User: How does a nanobody grip a helical surface where hydrophobic side chains sit among lysines and an arginine? My target is an HTH HARE-type domain-containing protein from Bacillaceae.

Target: MAKKTYAIQLLKMVKDSKKAISYEQAAKSLKASNPQLQDTTKNTLGIKNILERFVEIGTMSKTKAGNYK

Starting nanobody: EVQLVESGGGLVQPGGSLRLSCAASRFTFSKADMYWVRQAPGKGLEWVSEIDSDDGSTKYPDSVKGRFTISRDNAKNTLYLQMNSLRPEDTAVYYCAAIIFPDDSDDFNGVSVYRGQGTLVTVSS

A model of the two together, with the target as the first chain:
Amino acid sequence: MAKKTYAIQLLKMVKDSKKAISYEQAAKSLKASNPQLQDTTKNTLGIKNILERFVEIGTMSKTKAGNYK
Amino acid sequence: EVQLVESGGGLVQPGGSLRLSCAASRFTFSKADMYWVRQAPGKGLEWVSEIDSDDGSTKYPDSVKGRFTISRDNAKNTLYLQMNSLRPEDTAVYYCAAIIFPDDSDDFNGVSVYRGQGTLVTVSS
């Protein structure tokens, strides 16, 4: 449940953004909206992994700079 | 091993309709979020529809909203995409995809992604 909720928030965050965002920016925004999510390197890399999975199935894409849209 | 097999693609004139099917096996279909994505010639993958496993809610990008309808039949383990009012820019290989979230994981590991081999839709006069 919690992981699906975070994944949905990440997808919406990226799709609503006018500019491609980095995984660090996505992690910062997700943590701001979810105070229970600790600010750790492990959690930040986990957020990147979810974004990469969305790229893998085509719900997001990556720019040459490595940002997500 | 998870299997997703798309069918129903073909050649259709602009303004026409097609219905795509995706036969799913070897996972709990009713618990997977399901997606249709497409890849037009020379382009990247584009999301075209999503159906939620929990409440059945659907989402579409503006480019297809009102023309495409995603649905699922959990009894038949089948995902559908009804495509109406087709345009030449809808020409693409259409893929069925699944995202499966594990019940219990402490570090975002275990999210699984599957995508089929695709079915070609060509919209041309």
């Amino acid at each position: 449940m919690a992981k699906k909720t975070y994944a949905i928030q990440l997808l919406k965050m990226v799709k609503d953004s006018k500019k491609a965002i980095s995984y660090e920016q996505a992690a910062k925004s997700l943590k701001a909206s979810n105070p229970q999510l600790q600010d750790t390197t492990k959690n930040t890399l986990g957020i990147k992994n979810i974004l990469e999975r969305f790229v893998e199935i085509g719900t997001m894409s990556k720019t040459k700079a490595g940002n997500y849209k | 091993e998870v299997q997703l097999v798309e069918s129903g693609g073909g050649l259709v004139q602009p303004g026409g309709s097609l219905r795509l099917s995706c036969a799913a096996s070897r996972f709990t279909f009713s618990k997977a979020d399901m997606y249709w994505v497409r890849q037009a010639p020379g382009k990247g993958l584009e999301w075209v529809s999503e159906i939620d496993s929990d409440d059945g809610s659907t989402k579409y990008p503006d480019s297809v909203k009102g023309r495409f309808t995603i649905s699922r039949d959990n009894a038949k383990n089948t995902l559908y995409l009804q495509m109406n009012s087709l345009r030449p820019e809808d020409t693409a290989v259409y893929y069925c995809a699944a995202i499966i979230f594990p019940d219990d994981s402490d570090d975002f590991n275990g999210v699984s992604v599957y995508r089929g081999q695709g079915t070609l839709v060509t919209v041309s006069s």

Reply: It has to cover the nonpolar patches while leaving the charges water or polar partners. All structures and binding effects here are computed predictions, with no measurements behind them. Numbering runs sequentially along each chain, without an antibody scheme, and each edit changes the nanobody's running best.

User: With p.Phe108Leu and p.Val111Pro, would you call the mutant a stronger or weaker binder?

Reply: Weaker, by prediction. In the starting CDR3, Phe108 lies against target Lys3, Tyr6, Gly46, Ile47 and Ile50, while Val111 makes a backbone hydrogen bond with target Arg53. The mutant cannot be placed reliably. Proline may distort the loop, but the edits are not separated.

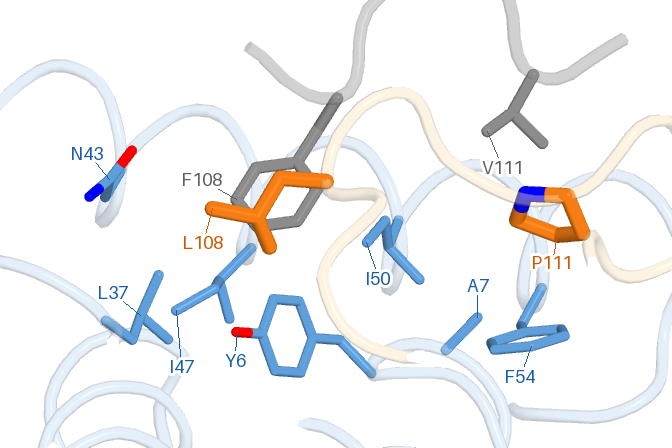
Edits p.Phe108Leu and p.Val111Pro near target Tyr6 and Ile50, with old side chains gray, new ones orange and target residues blue. These views use one predicted model apiece and draw its polar contacts as dashes; the discussion ignores those that don't recur across predictions.

User: Would you keep or drop p.Phe108Leu alone?

Reply: Either way; predicted binding hardly shifts, so the start remains the running best. Leucine retains target Tyr6, Gly46 and Ile47, loses Lys3 and Ile50, and adds Asn43. The ring seems dispensable, which casts suspicion on the earlier proline.

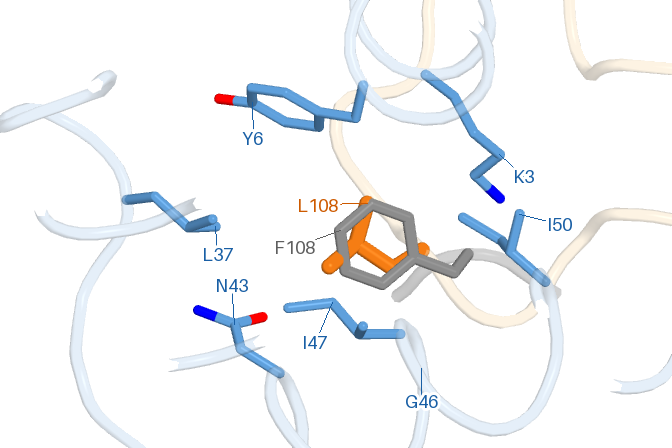
Edit p.Phe108Leu beside target Tyr6, Asn43 and Ile47.

User: How does p.Val111Leu change affinity?

Reply: The prediction leaves it about unchanged, and the edit is not adopted. Leucine keeps both the packing and the backbone hydrogen bond with target Arg53, so its extra carbon apparently adds little.

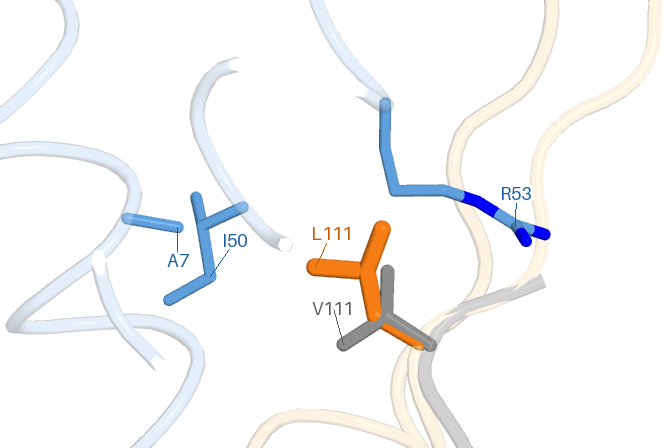
Edit p.Val111Leu near target Ile50 and Arg53.

User: Is p.Val113Ala something I'd regret ordering?

Reply: No, it improves predicted binding and becomes the running best. Valine at this CDR3 position touches target Arg53, Glu56 and Ile57; alanine reaches only Arg53. However, binder Ile99 now meets target Arg53, and binder Asp106 gains a backbone hydrogen bond with target Lys3. A smaller side chain may let the loop settle better.

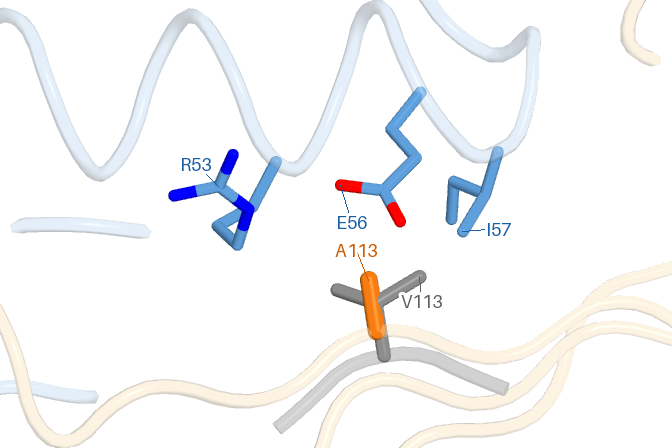
Edit p.Val113Ala beside target Arg53, Glu56 and Ile57.

User: Pick the word for p.Ile99Ser with p.Phe108Met: stronger or weaker?

Reply: Much weaker, as modelled. Beforehand, CDR3's Ile99 rests against target Arg53, Phe54 and Ile57, and binder Phe108 covers the patch around target Tyr6. No dependable complex emerges for the mutant. Small, polar serine plausibly leaves nonpolar surface uncovered, though methionine may contribute.

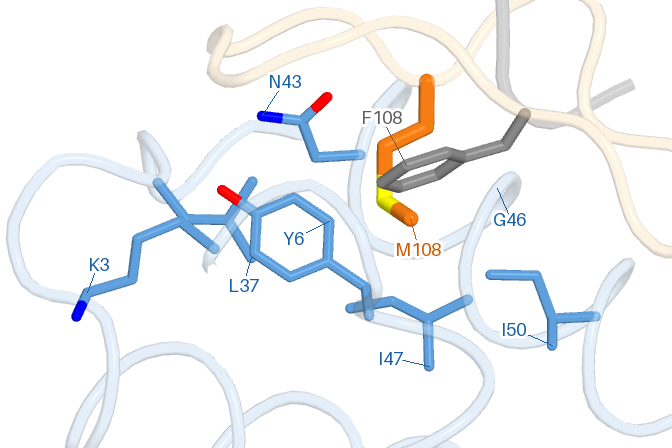
Edit p.Phe108Met among target Tyr6, Ile47 and Ile50.

User: Is binding preserved with p.Tyr35Ile and p.Phe101Trp?

Reply: No, it is predicted to fall. CDR1's Tyr35 normally contacts target Ile57 and Thr59, and CDR3's Phe101 contacts target Lys3, Lys4 and Ala7. The new arrangement is uncertain; either isoleucine's shorter reach or tryptophan's bulk could spoil the fit.

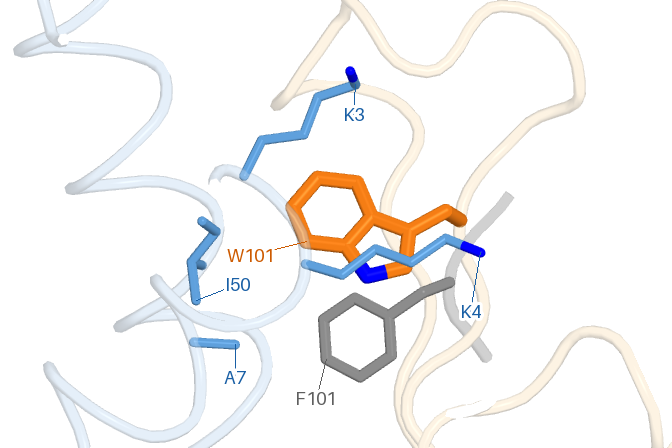
Edit p.Phe101Trp near target Lys3, Lys4 and Ala7.

User: Would p.Asp103Glu with p.Ser112Arg make a stronger or weaker binder?

Reply: Stronger, by prediction, and both join Ala113 in the running best. The contacts do not explain it. In CDR3, position 103 has no lasting target contact before or after, and position 112 only grazes target Arg53 either way.

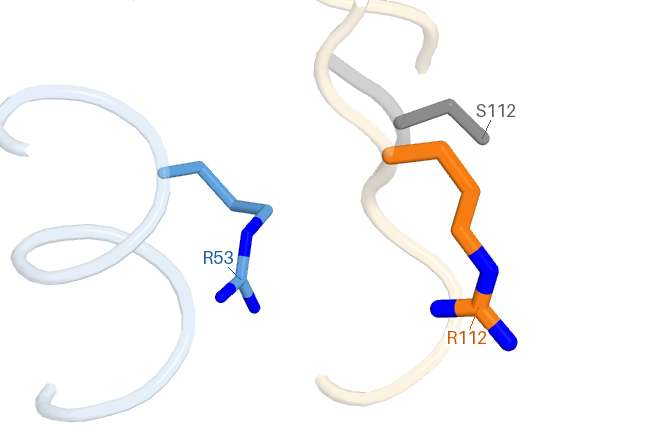
Edit p.Ser112Arg beside target Arg53.

User: Keep or drop p.Tyr35Leu with p.Ala98Phe?

Reply: Drop it; computed binding suffers badly. Binder Tyr35 leans on target Ile57 and Thr59, while CDR3's Ala98 just brushes that isoleucine. The mutant has no trustworthy placement. Removing one ring and crowding in another may disrupt the surface facing the target.

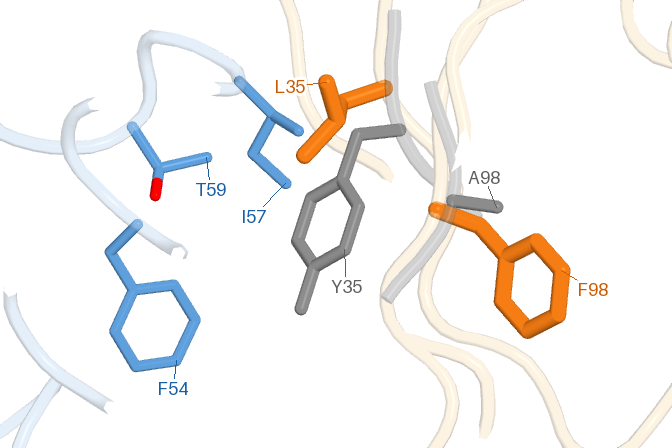
Edits p.Tyr35Leu and p.Ala98Phe near target Phe54, Ile57 and Thr59.

User: What do p.Val111Phe and p.Ala113Pro do to affinity?

Reply: They are expected to lower it sharply. Both original side chains touch target Arg53, and the alanine also meets target Glu56 in the running best. The new contacts are unresolved, but a bulky ring and a constrained backbone could keep CDR3 from lying along this helix.

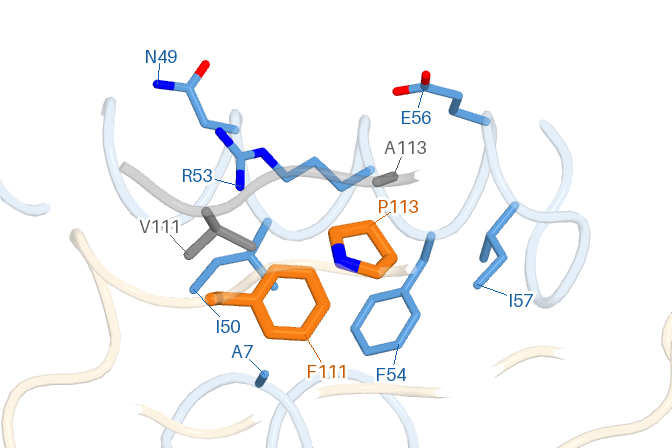
Edits p.Val111Phe and p.Ala113Pro near target Arg53 and Glu56.

User: Would I regret ordering p.Phe108Gln with p.Ala113Tyr?

Reply: Probably; modelled binding gets far worse, with no reliable docked arrangement. Glutamine puts a polar amide where phenylalanine meets target Tyr6, Leu37, Ile47 and Ile50. Tyrosine adds bulk beside target Arg53 and Glu56. Either could be costly.

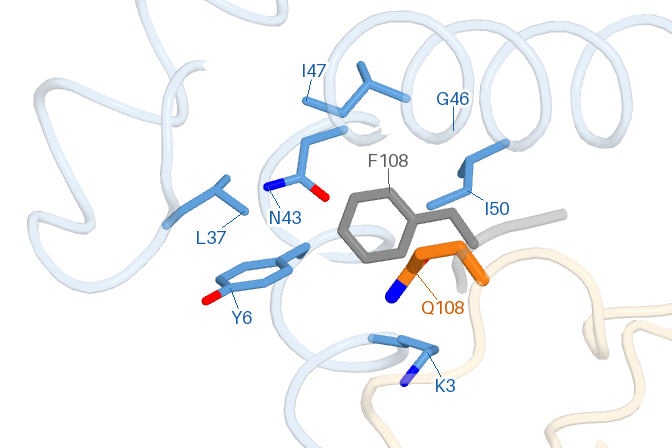
Edit p.Phe108Gln, laid onto the earlier design's pose, near target Tyr6, Leu37 and Ile50.

User: Stronger or weaker for p.Val111Phe with p.Ala113Asp?

Reply: Far weaker, in the prediction. Small nonpolar residues against target Arg53 are again replaced, and the resulting geometry is unclear. Aspartate might be repelled by target Glu56, but both mutants carrying Phe111 fare badly, so the ring could also be responsible.

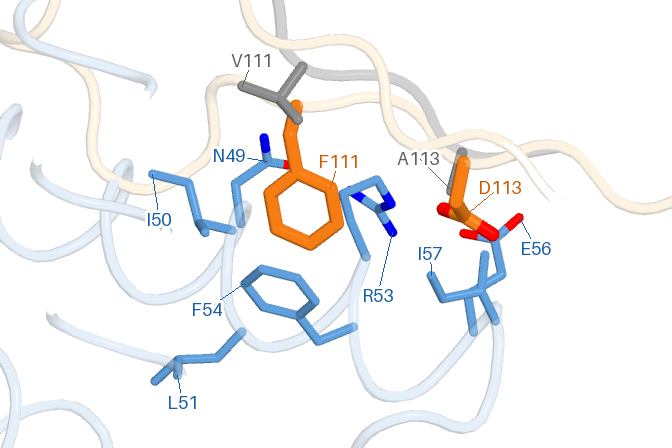
Edits p.Val111Phe and p.Ala113Asp, laid onto the earlier design's pose, near target Arg53 and Glu56.

User: Does p.Val111His preserve binding?

Reply: No, predicted binding is reduced. Histidine trades valine's contact with target Arg53 for target Lys3 and Ile50, and binder Asp52 loses its salt bridge to target Lys4. Since leucine is tolerated, this position seems to prefer an aliphatic side chain.

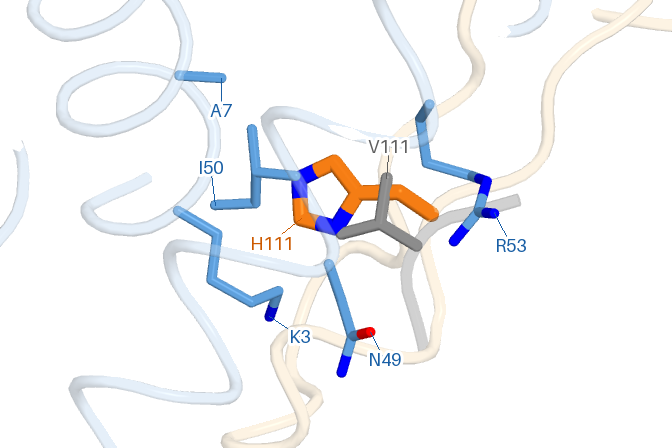
Edit p.Val111His near target Lys3, Ile50 and Arg53.

User: If p.Asp106Trp were made, would the binder be stronger or weaker?

Reply: Weaker, as computed. This CDR3 aspartate only skims target Lys3, and tryptophan finds no stable partner. Exchanging a negative charge near lysine for a large, unengaged ring may be the cost, though the contacts say little.

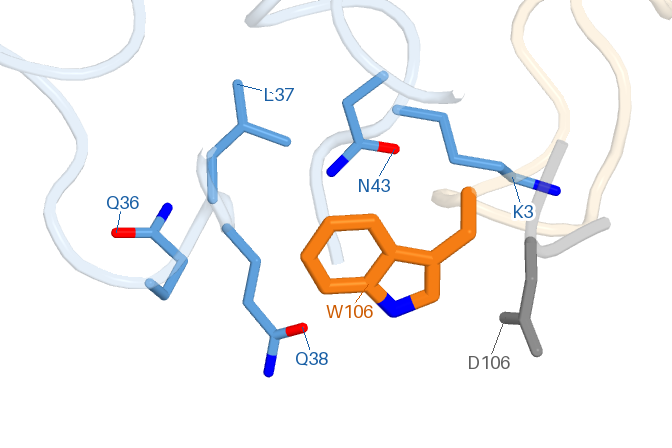
Edit p.Asp106Trp near target Lys3, Leu37 and Asn43.

User: Would you keep the mutant with p.Asp33Asn and p.Phe108Leu?

Reply: Keep it; predicted binding improves greatly, making it the running best. In CDR1, Asp33 forms a salt bridge with target Lys4, whereas neutral Asn33 hydrogen-bonds to that lysine's backbone and touches target Ile8. Binder Leu108 covers less than phenylalanine but retains target Lys3, Tyr6, Gly46 and Ile50.

Elsewhere, binder Lys31 gains a backbone hydrogen bond with target Lys4, and binder Tyr35 reaches target Leu11 and Phe54. Binder Asp52 loses its salt bridge, and binder Val37 leaves target Gly58. Removing a charge may let CDR1 sit closer to nonpolar surface. Leucine alone is neutral in the starting design, which hints at asparagine without isolating it.

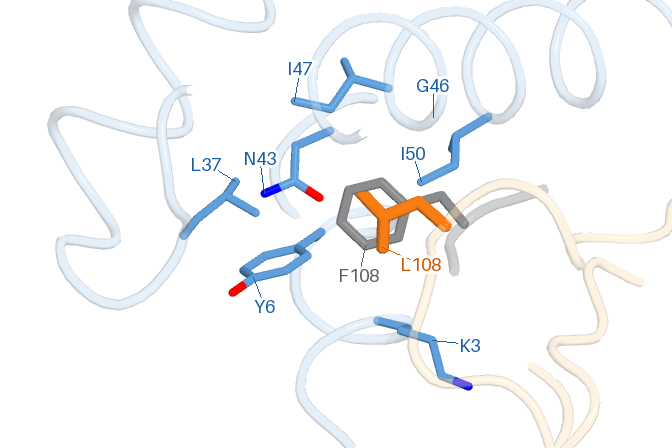
Edit p.Phe108Leu among target Lys3, Tyr6, Gly46 and Ile50.

User: How does affinity respond to p.Lys31Ile with p.Tyr35Lys?

Reply: It is predicted to drop steeply. Binder Lys31 supplies that backbone bond, and binder Tyr35 spans target Leu11, Phe54, Ile57 and Thr59. The mutant's position is uncertain, but burying a charge in this largely nonpolar patch is a plausible penalty.

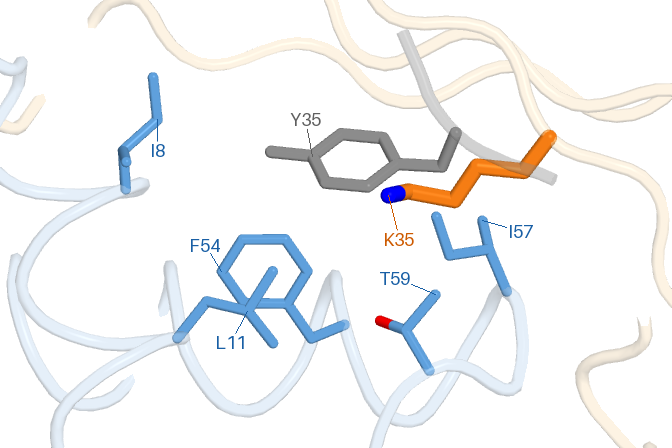
Edit p.Tyr35Lys near target Leu11, Phe54 and Ile57.

User: Is p.Lys31Leu with p.Phe101Arg an order I'd regret?

Reply: Probably; computed binding is far worse. Binder Leu31 loses the bond to target Lys4, and arginine touches only target Thr5, where phenylalanine covers Lys3, Lys4, Ala7 and Ile50. The nanobody shifts, restoring its Asp52 salt bridge but pulling its Tyr35 off target Phe54 and Ile57. Arginine may be unwelcome beside the target's lysines.

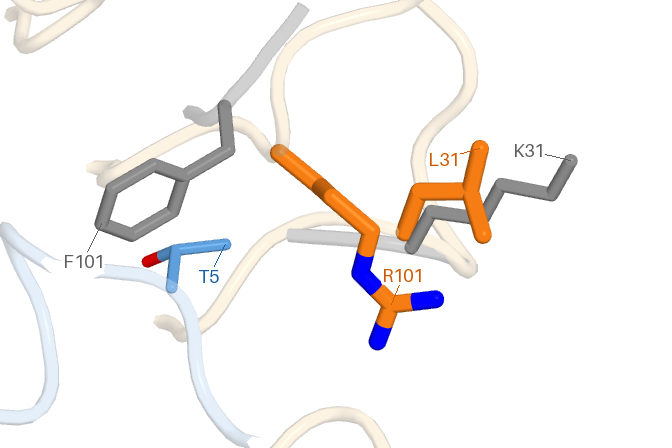
Edits p.Phe101Arg and p.Lys31Leu with target Thr5, the old binder laid onto the new pose.

User: Which word fits p.Tyr35Leu with p.Asp54Leu: stronger or weaker?

Reply: Weaker, by a wide predicted margin. Of tyrosine's partners, binder Leu35 keeps only target Thr59. In CDR2, Leu54 exchanges a salt bridge with target Lys4 for packing against it and target Ile8. The binder moves, and its Lys31 and Asn33 lose their hydrogen bonds. New polar contacts with target Thr59 and Asp16 apparently cannot compensate.

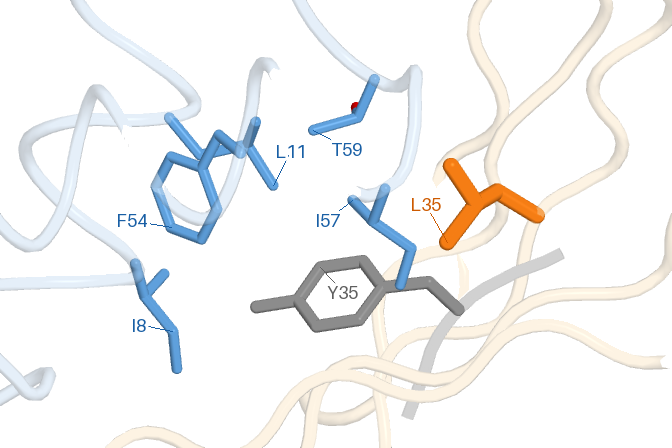
Edit p.Tyr35Leu near target Leu11, Phe54 and Thr59.

User: Is binding preserved with p.Ser53Met and p.Asp106Glu?

Reply: No, modelled binding declines. In CDR2, methionine touches target Lys4 but loses serine's hydrogen bond to it, and binder Lys31 and Asn33 lose theirs too. Binder Leu108 gains a backbone bond with target Asn49, while binder position 106 still only grazes target Lys3. The disturbed polar network seems the likelier cause.

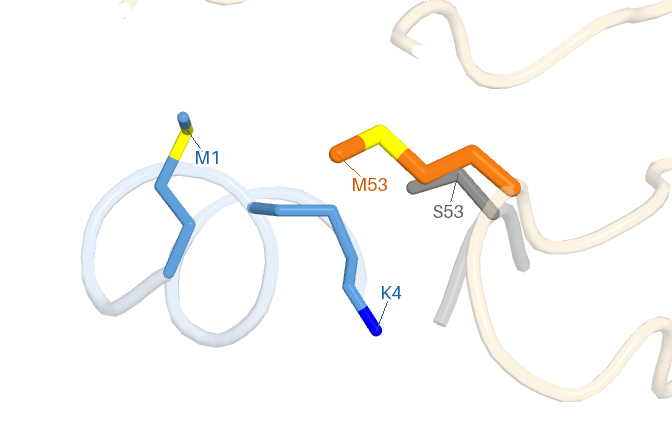
Edit p.Ser53Met beside target Met1 and Lys4.

User: Which design comes out best overall?

Reply: The one carrying p.Asp33Asn, p.Asp103Glu, p.Phe108Leu, p.Ser112Arg and p.Val113Ala. It is predicted to bind far better than the start, and its interface is modelled with confidence.

Final sequence: EVQLVESGGGLVQPGGSLRLSCAASRFTFSKANMYWVRQAPGKGLEWVSEIDSDDGSTKYPDSVKGRFTISRDNAKNTLYLQMNSLRPEDTAVYYCAAIIFPEDSDDLNGVRAYRGQGTLVTVSS

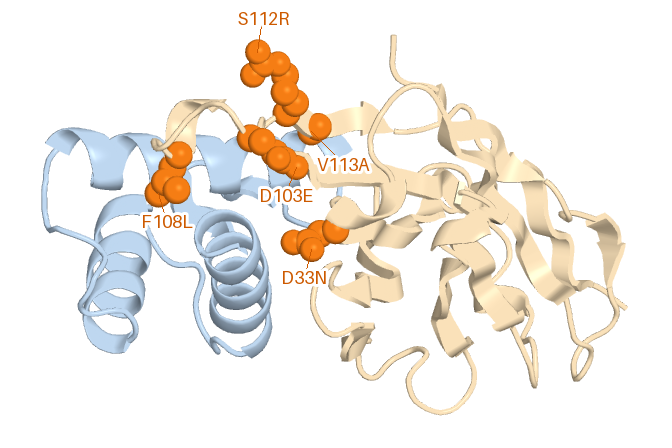
The final complex, with the target pale blue, the binder pale orange and side chains that differ from the start as orange spheres.

User: What does this target want from a binder?

Reply: The predictions favor polar partners around target Lys4: hydrogen bonds from binder Lys31, Asn33 and Ser53, and a salt bridge from Asp54. They also favor nonpolar cover, with binder Tyr35 and Ile99 over target Phe54 and Ile57, binder Phe101 over target Ala7 and Ile50, and framework Trp47 against target Leu11 and Lys15.

Further along CDR3, they favor leucine or phenylalanine at 108, valine or leucine at 111, and small alanine at 113. Avoid histidine at 111 and tryptophan at 106. Paired edits also warn, less conclusively, against replacing the binder's Tyr35 or Phe101, making its hydrophobic contacts polar, making 53 or 54 hydrophobic, or putting proline or aromatic rings at 111 or 113.